# Mutations in an antibody Fv directed at a FeoA-like domain

Target, a ferrous iron transporter FeoA-like domain-containing protein: MKTLGDVAVGDSSVIVKLHGTGALRRHLMDMGLIKGTAFKVVKVAPLGDPVQITVRGYELSIRKEEAAIVEVE

Starting Fv: VH: QVQLVESGGGSVQPGRSLRLSCEASGFTFSHYAMHWVRQPPGKGLEWVSSIWVAFGRTAYADSVKGRFTISRDNARNSLYLQMNSLRLEDTAFYYCAKNKRPGSASDFDFDYWGQGTLVTVSS VL: QSVLTQPPSASGTPGQRVTISCSGSSSIIGDGYVYWYQQLPGTAPKLLIYRNNKRPSGVPDRFSGSRSGTSASLAISGLRSEDEADYYCAAELSDSSYILVFGTGTKVTVL

The two are predicted to dock like this:
């Protein structure tokens, strides 16, 4: 399974599925990170947390635990 | 250095209105969710309202819903709270606060707070 | 309205471990995230713990958060005089991630 955390800086991808349950999944959906959403990885901190992405003109800061449940193309 | 400065507090009678302001600096204001939290003197914290980045989404505590309106002016780096139909129980210090990370849509991790502005509602 | 209950006070001597509980009904503190805030006398609150157990940069690792069911806990190990403050939990409402409820607050005294 390829996740958001596996996407290299400068690359774009599309969300295939959100895994997980509860507050973690709910917060990702609230940010608009749902199936079919395109994004681009702008920056990754040295430990892989956070991952900075852009989605529809918004800058989002994605935590490692959030990125791990976001399956991508 | 992040700075948040509240203003607009004062003494008013029940039923009156006040508008609070929070001037922000040291970060890209338009990228962050902003919040109001109040604290009656000598008492605990109460979340009041939030405004997020996406879709102009807002939320309110039941105690203020229908009476208070949160808004922001991203060009002025300013957050507002319009408080109508004020009641005795609205007496409190009012703090503005910002989310820790940009683009948050439902987090409440307030990493920077202002100093608060006092609102007193009394007859 | 909704209430997250904390003990009104807790105390310890320097070096001891102090634990503060935070509890509510499942309609308040269900699967939503829990946060902890420290408020030193005369100052605005400071974030200690977010998303149940994470520390922001600059918060010492002697502060730890944990969660079990409808209860959450803050532990302060190696208690120091500068830890004398009020501590508040806060939780996202169980059916709405857009609503926050603060706990009743705990005054920690260092003896």
């Amino acid at each position: 399974m390829k996740t958001l955390g596996d996407v290299a800086v400068g690359d774009s991808s599309v969300i295939v599925k959100l895994h997980g349950t509860g507050a973690l999944r709910r917060h990702l959906m609230d940010m608009g990170l749902i199936k079919g959403t395109a994004f681009k990885v702008v920056k990754v901190a040295p430990l892989g947390d956070p991952v900075q992405i852009t989605v529809r003109g918004y800058e989002l800061s994605i935590r490692k635990e959030e990125a791990a449940i976001v399956e991508v193309e | 250095q992040v700075q948040l400065v509240e203003s607009g507090g004062g003494s008013v009678q029940p039923g009156r209105s006040l508008r609070l302001s929070c001037e922000a600096s040291g970060f890209t204001f338009s990228h962050y969710a902003m919040h109001w939290v109040r604290q009656p003197p000598g008492k605990g914290l109460e979340w009041v309202s939030s405004i997020w980045v996406a879709f102009g989404r807002t939320a309110y505590a039941d105690s203020v819903k229908g009476r208070f309106t949160i808004s922001r002016d991203n060009a002025r780096n300013s957050l507002y709270l319009q408080m109508n139909s004020l009641r005795l129980e609205d007496t409190a210090f009012y703090y503005c606060a910002k989310n820790k990370r940009p683009g948050s849509a439902s987090d409440f991790d307030f990493d920077y707070w202002g100093q608060g502005t006092l609102v007193t509602v009394s007859s | 309205q909704s209430v997250l209950t904390q003990p009104p006070s807790a105390s310890g001597t320097p070096g001891q471990r102090v634990t503060i509980s935070c509890s509510g009904s499942s309609s308040i503190i269900g699967d939503g995230y829990v946060y902890w805030y420290q408020q030193l006398p005369g100052t605005a609150p400071k974030l200690l713990i977010y998303r149940n157990n994470k520390r922001p940069s600059g918060v010492p690792d002697r502060f730890s958060g944990s969660r079990s069911g409808t209860s959450a806990s803050l532990a302060i190990s190696g208690l120091r005089s500068e830890d004398e403050a009020d501590y508040y939990c806060a939780a996202e409402l169980s059916d709405s991630s857009y609503i926050l409820v603060f706990g009743t607050g705990t005054k920690v005294t260092v003896l």

The site spans target helices bearing Arg26, His27, Asp30, Met31, Glu65 and Glu66, the Tyr58–Ser61 strand, and loop residue Arg63. All structures and binding outcomes here come from computation, not measurement. Numbering is sequential along each chain. Each step mutates the baseline, the best design so far, and is compared with it.

## Step 1. Heavy-chain p.Ala54Phe + p.Gly103Met

Ala54 in CDR-H2 rests against target Tyr58, while Gly103 in CDR-H3 grazes target Met31, Glu59 and Leu60. Predicted binding is greatly reduced. The variant cannot be placed reliably; either larger side chain may crowd the interface.

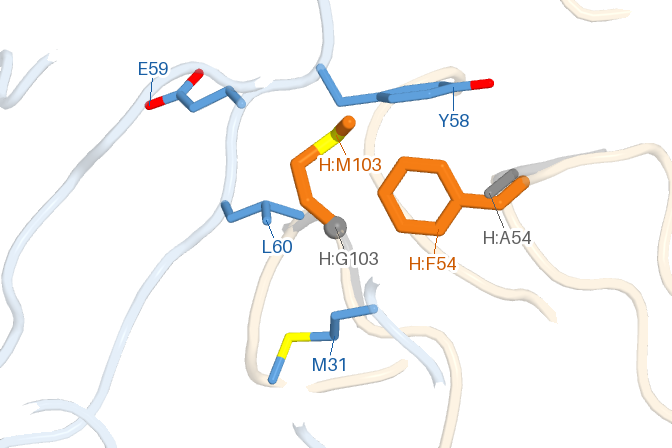
Heavy-chain p.Ala54Phe + p.Gly103Met overlaid on the baseline pose, with old side chains gray, new ones orange, and target Met31, Tyr58, Glu59 and Leu60 blue. In every panel, a dashed line is a polar contact in that particular model; the text follows the consensus of the predictions, so the two can differ.

## Step 2. Heavy-chain p.Ser106Asn

Ser106 in CDR-H3 hydrogen-bonds to target His27 and Asp30. The variant is a far poorer predicted binder, with no dependable pose. Asparagine is also polar, but its longer amide probably fits badly where a small hydroxyl reaches both partners.

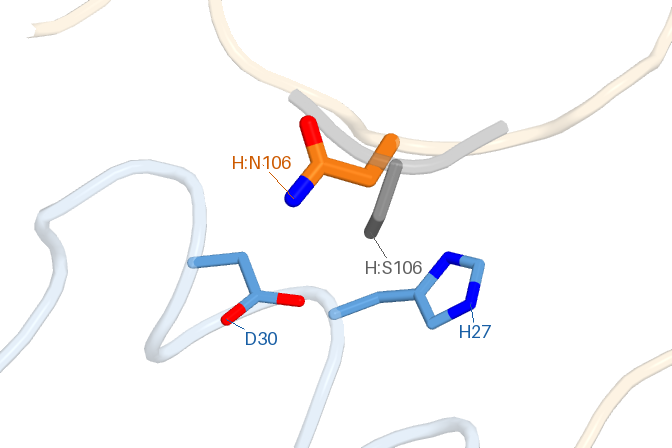
Heavy-chain p.Ser106Asn overlaid on the baseline pose, beside target His27 and Asp30.

## Step 3. Light-chain p.Ser97Pro

Ser97 in CDR-L3 hydrogen-bonds to target Asp30. Predicted binding is much weaker, and the placement is uncertain. Proline lacks both hydroxyl and backbone NH, so it probably forfeits this bond and may distort the loop.

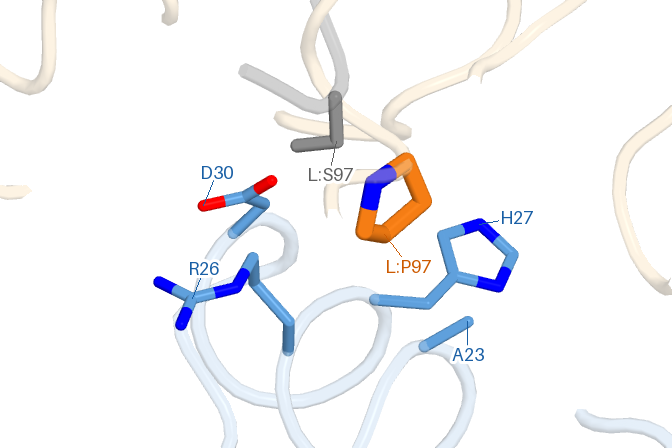
Light-chain p.Ser97Pro with target Ala23, Arg26, His27 and Asp30.

## Step 4. Heavy-chain p.Arg101Lys + light-chain p.Glu92Ser

Arg101 in CDR-H3 forms a salt bridge with target Glu66 and hydrogen-bonds to the target Ser61 backbone. Glu92 in CDR-L3 hydrogen-bonds to target His27. The pair is far inferior by the score and yields no trustworthy pose. Lysine preserves the charge, but either shorter side chain may miss its partners.

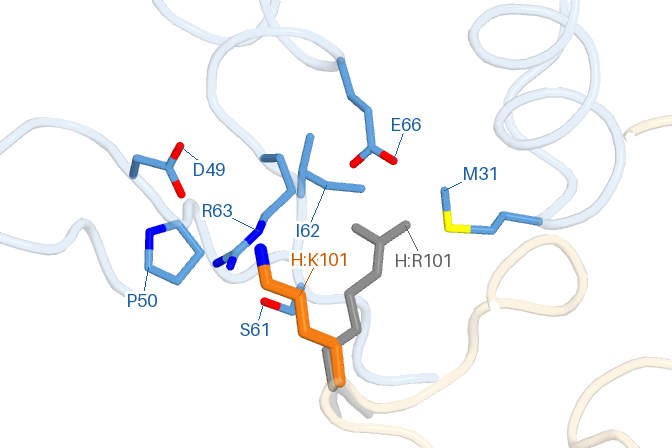
Heavy-chain p.Arg101Lys overlaid on the baseline pose, near target Ser61, Arg63 and Glu66.

## Step 5. Heavy-chain p.Arg101Tyr + light-chain p.Tyr98Phe

Arg101 engages target Ser61 and Glu66, and Tyr98 in CDR-L3 hydrogen-bonds to target Asp30. The variant is predicted to bind worse. Its contacts are uncertain, but losing either the positive charge or the Tyr98 hydroxyl could be responsible.

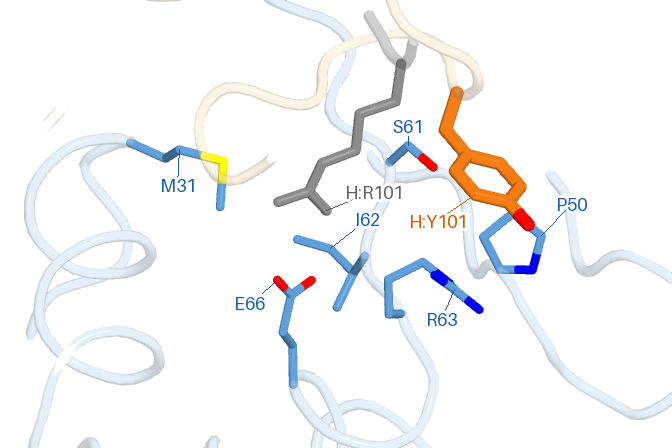
Heavy-chain p.Arg101Tyr with target Ser61, Arg63 and Glu66.

## Step 6. Heavy-chain p.Arg101Tyr

Arg101, the partner of target Ser61 and Glu66, now changes alone. Predicted binding is reduced, again without a reliable pose. This mutation therefore suffices for a loss, plausibly because tyrosine cannot replace the salt bridge.

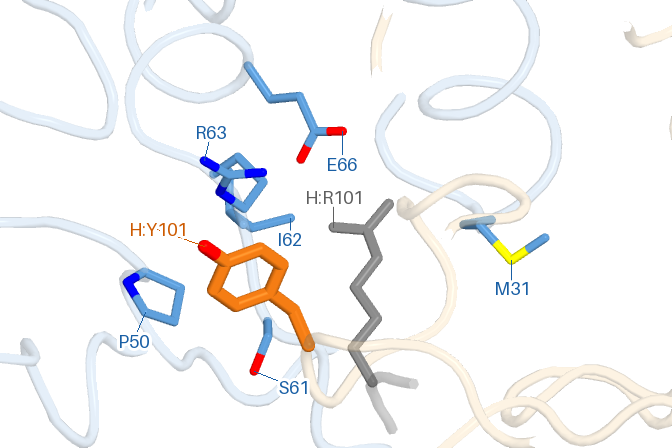
Heavy-chain p.Arg101Tyr with target Pro50, Ser61 and Glu66.

## Step 7. Heavy-chain p.Ala54Pro + p.Arg101Tyr

Ala54 contacts target Tyr58, and Arg101 holds target Ser61 and Glu66. Predicted binding is improved, and both mutations enter the baseline.

The pose shifts. Pro54 lies against target Tyr58 and Leu60, and Tyr101 against target Ala45 and Pro50. Heavy-chain Phe55 gains target Met31 and Tyr58, heavy-chain Arg57 reaches target Asp30, and heavy-chain Lys100 leaves the vicinity of like-charged target Arg63. Comparison with step 6 shows that proline makes the difference when Tyr101 is present. Its compact, rigid ring may settle CDR-H2 on the hydrophobic patch.

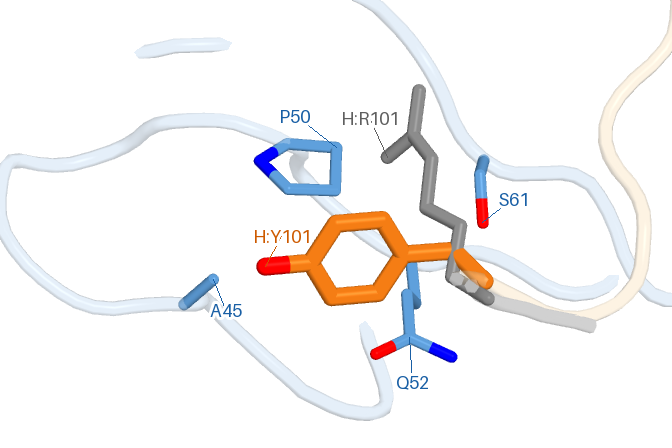
Heavy-chain p.Arg101Tyr, with the old binder overlaid on the new pose, near target Ala45, Pro50, Gln52 and Ser61.

## Step 8. Heavy-chain p.Gly103Tyr + p.Ala105Gly

In CDR-H3, Gly103 now shares a backbone hydrogen bond with target Ser61, and Ala105 contacts target Met31. The variant is a poorer predicted binder.

The pose moves again: Tyr103 meets target Glu59 and Leu60 without the backbone bond, Gly105 scarcely reaches Met31, and heavy-chain Arg57 loses its packing against target Asp30. Removing the alanine methyl may loosen the loop, although neither mutation is isolated.

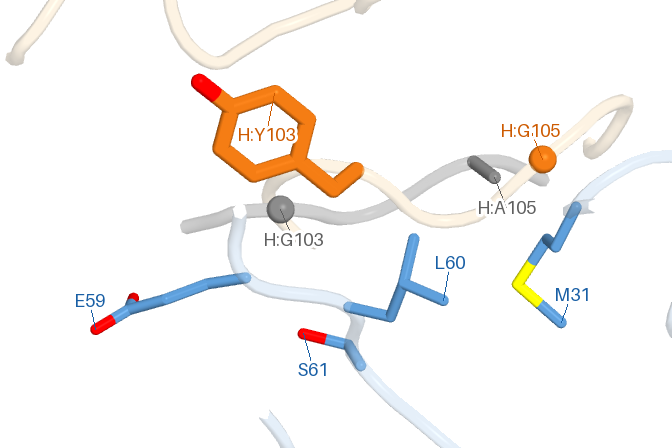
Heavy-chain p.Gly103Tyr + p.Ala105Gly with target Met31, Glu59, Leu60 and Ser61.

## Step 9. Heavy-chain p.Gly103Tyr + light-chain p.Tyr33Phe

Gly103 pairs with the target Ser61 backbone. Tyr33 in CDR-L1 hydrogen-bonds to target Asp49 and Glu65 and leans on Arg63 and Glu65. The combination is superior by the score and becomes the baseline.

Tyr103 covers target Glu59 and Leu60, this time keeping the backbone bond. Phe33 gives up its hydrogen bonds but adds target Leu24. Heavy-chain Phe55 gains target Leu60 and heavy-chain Ser106 bonds to target His27, while light-chain Glu92 loses a salt bridge with target Arg63. Broader nonpolar contact may outweigh the polar losses, but the credit cannot be divided.

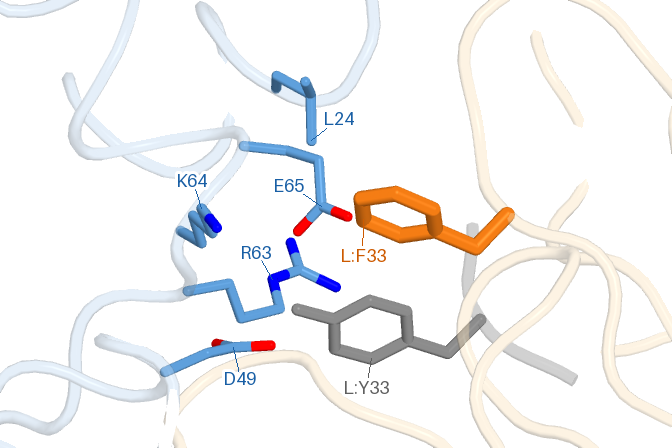
Light-chain p.Tyr33Phe with target Leu24, Asp49, Arg63 and Glu65.

## Step 10. Light-chain p.Arg51Thr

Arg51 in CDR-L2 forms salt bridges with target Asp49 and Glu65 while lying against target Arg63. Predicted binding is stronger, and the mutation is carried forward.

Thr51 retains only the Arg63 contact. Light-chain Tyr50 now also meets Arg63, and light-chain Asp31 bonds to the target Leu24 backbone. A small neutral residue may relieve enough crowding and repulsion around the target arginine to offset the lost bridges.

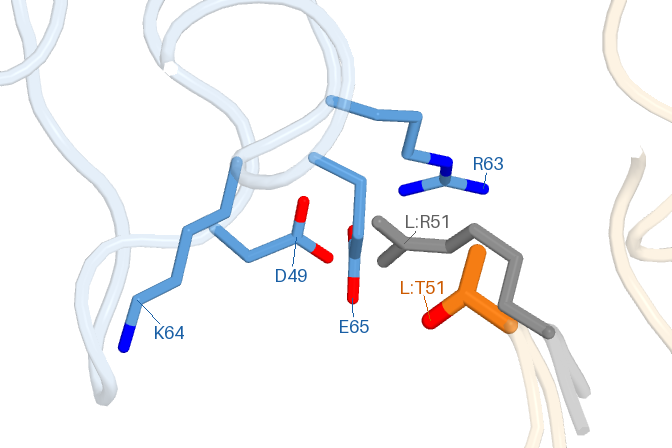
Light-chain p.Arg51Thr with target Asp49, Arg63 and Glu65.

## Step 11. Heavy-chain p.Ser104Asn + light-chain p.Ser97His

Ser104 in CDR-H3 only brushes target Ser61, whereas Ser97 now hydrogen-bonds to target Arg26. The variant is predicted to bind much worse and has no credible pose. Histidine may disrupt the Arg26 bond, or asparagine may disturb CDR-H3.

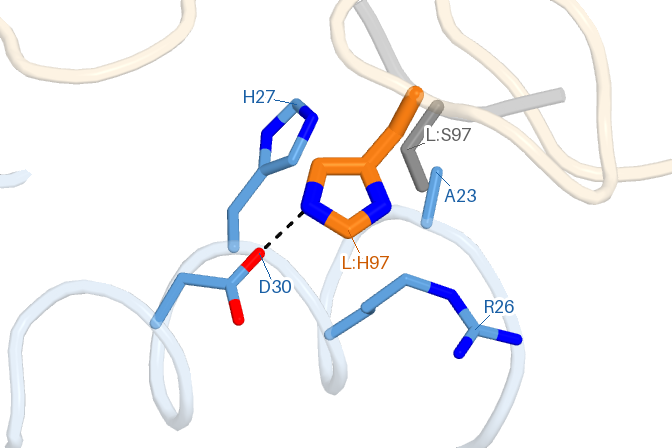
Light-chain p.Ser97His with target Ala23, Arg26, His27 and Asp30.

## Step 12. Light-chain p.Tyr50Arg

Framework residue Tyr50 sits against target Arg63. Predicted binding is sharply reduced. Arg50 gains a salt bridge with target Asp49 but brings positive charge close to Arg63, and the bond from light-chain Asp31 to target Leu24 disappears. Repulsion probably outweighs the bridge, consistent with step 10.

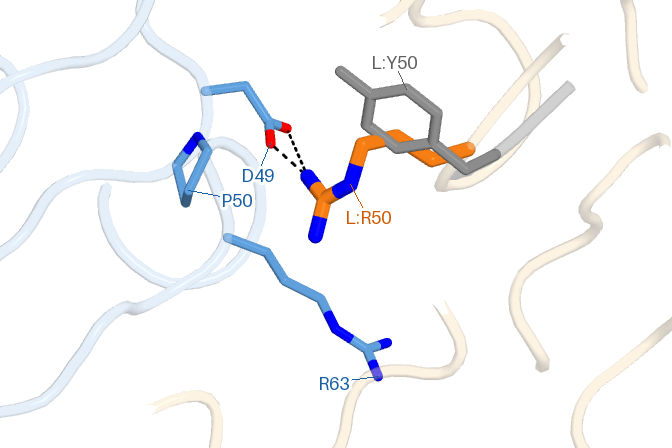
Light-chain p.Tyr50Arg with target Asp49, Pro50 and Arg63.

## Step 13. Heavy-chain p.Tyr103Gly + light-chain p.Ser97Pro

Tyr103 lies along target Glu59–Ser61, and Ser97 bonds to target Arg26. The variant is far inferior by the score, and its placement is unresolved. Lost aromatic packing may contribute, as may the proline, which is unfavorable alone in step 3.

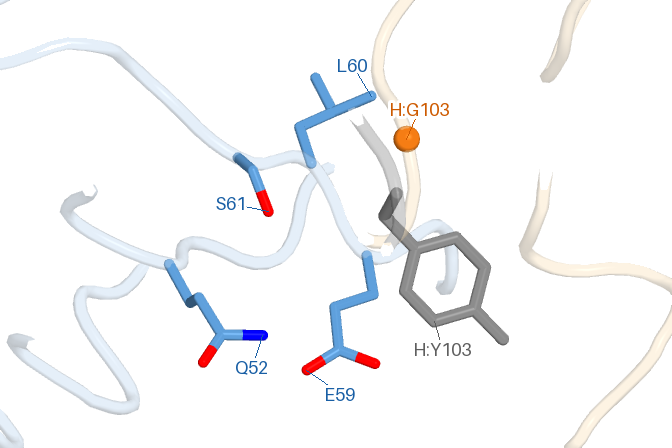
Heavy-chain p.Tyr103Gly with target Gln52, Glu59, Leu60 and Ser61.

## Step 14. Heavy-chain p.Arg57Asn + p.Tyr101Arg

Arg57 in CDR-H2 forms a salt bridge with target Asp30, and Tyr101 rests on target Pro50. Predicted binding is far weaker, with no dependable pose. The loss could reflect the missing bridge, a poor fit for Arg101 in the shifted interface, or both.

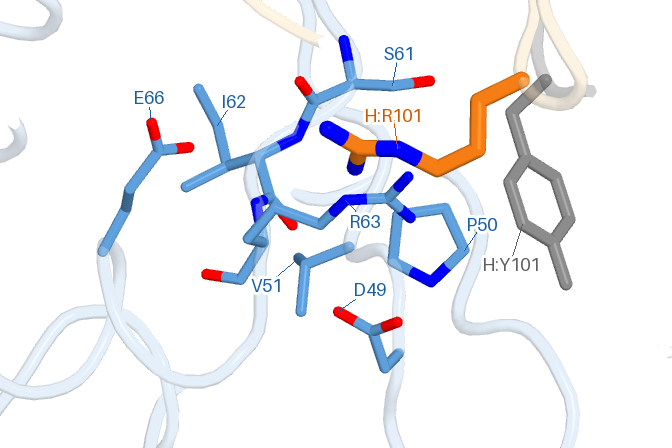
Heavy-chain p.Tyr101Arg overlaid on the baseline pose, near target Pro50, Ser61, Arg63 and Glu66.

## Step 15. Heavy-chain p.Asp107Glu + p.Asp109Phe

Both CDR-H3 aspartates form salt bridges with target Arg63, and Asp107 also lies near like-charged target Glu66. The variant is a much poorer predicted binder.

Glu107 preserves these contacts, but Phe109 touches Arg63 without pairing its charge, and light-chain Phe33 and Thr51 lose hold of that residue. The missing carboxylate is a plausible cause, though the longer glutamate may also matter.

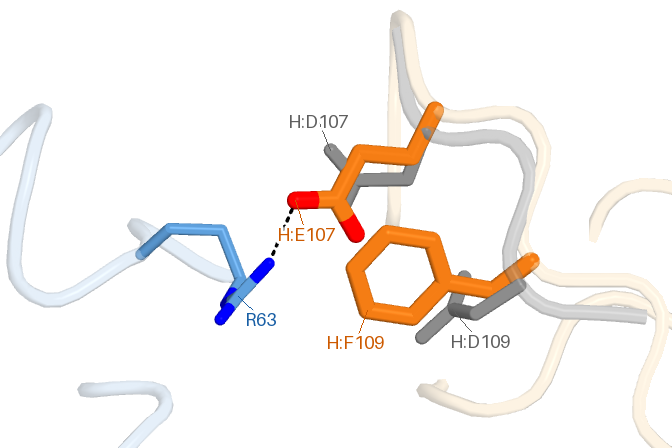
Heavy-chain p.Asp107Glu + p.Asp109Phe with target Arg63.

## Step 16. Heavy-chain p.Phe55Ile + light-chain p.Ser94Glu

Phe55 in CDR-H2 spans target Met31, Tyr58 and Leu60, and the backbone of Ser94 in CDR-L3 bonds to target Arg26. The pair is predicted to bind worse.

Ile55 merely skims target Asp30 and Met31. Glu94 keeps the Arg26 bond and adds one to the target Ala23 backbone. The lost aromatic coverage probably outweighs this gain, although the mutations are not tested separately.

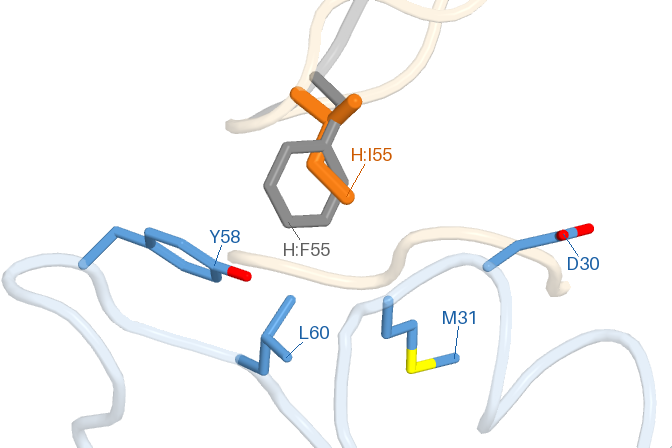
Heavy-chain p.Phe55Ile with target Asp30, Met31, Tyr58 and Leu60.

## Final design

The step 10 design is best overall and a far better predicted binder than the starting Fv, with a confidently modelled interface. It carries heavy-chain p.Ala54Pro + p.Arg101Tyr + p.Gly103Tyr and light-chain p.Tyr33Phe + p.Arg51Thr.

Final Fv: VH: QVQLVESGGGSVQPGRSLRLSCEASGFTFSHYAMHWVRQPPGKGLEWVSSIWVPFGRTAYADSVKGRFTISRDNARNSLYLQMNSLRLEDTAFYYCAKNKYPYSASDFDFDYWGQGTLVTVSS VL: QSVLTQPPSASGTPGQRVTISCSGSSSIIGDGFVYWYQQLPGTAPKLLIYTNNKRPSGVPDRFSGSRSGTSASLAISGLRSEDEADYYCAAELSDSSYILVFGTGTKVTVL

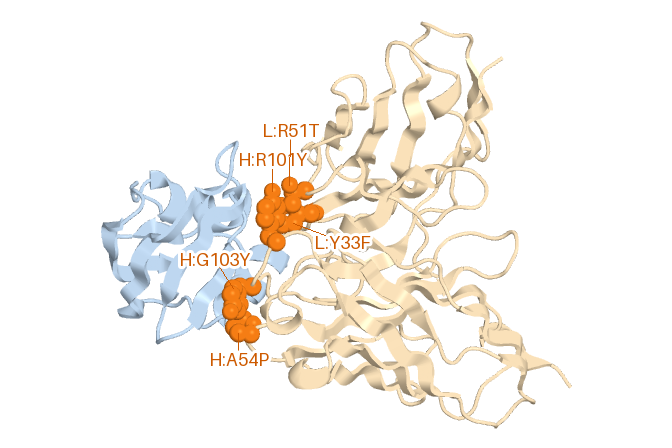
The final complex, with the target pale blue, the binder pale orange and side chains that differ from the start as orange spheres.

## What the target wants from a binder

The predictions favor nonpolar rings over target Met31, Tyr58 and Leu60, supplied by heavy-chain Pro54, Phe55 and Tyr103, together with backbone pairing to target Ser61. Heavy-chain Tyr101 covers target Pro50 but is favored only alongside Pro54.

Around target Arg63, they favor acidic heavy-chain Asp107 and Asp109 with neutral light-chain Phe33, Tyr50 and Thr51. Along the helix bearing target Arg26, His27 and Asp30, they favor small hydroxyl side chains at heavy-chain 106 and light-chain 97, accompanied by polar contacts from heavy-chain Arg57 and light-chain Glu92 and Tyr98.

The predictions argue against replacing those serines with bulkier residues or proline, thinning the hydrophobic cover, or placing positive charge beside target Arg63, even when it offers a salt bridge nearby.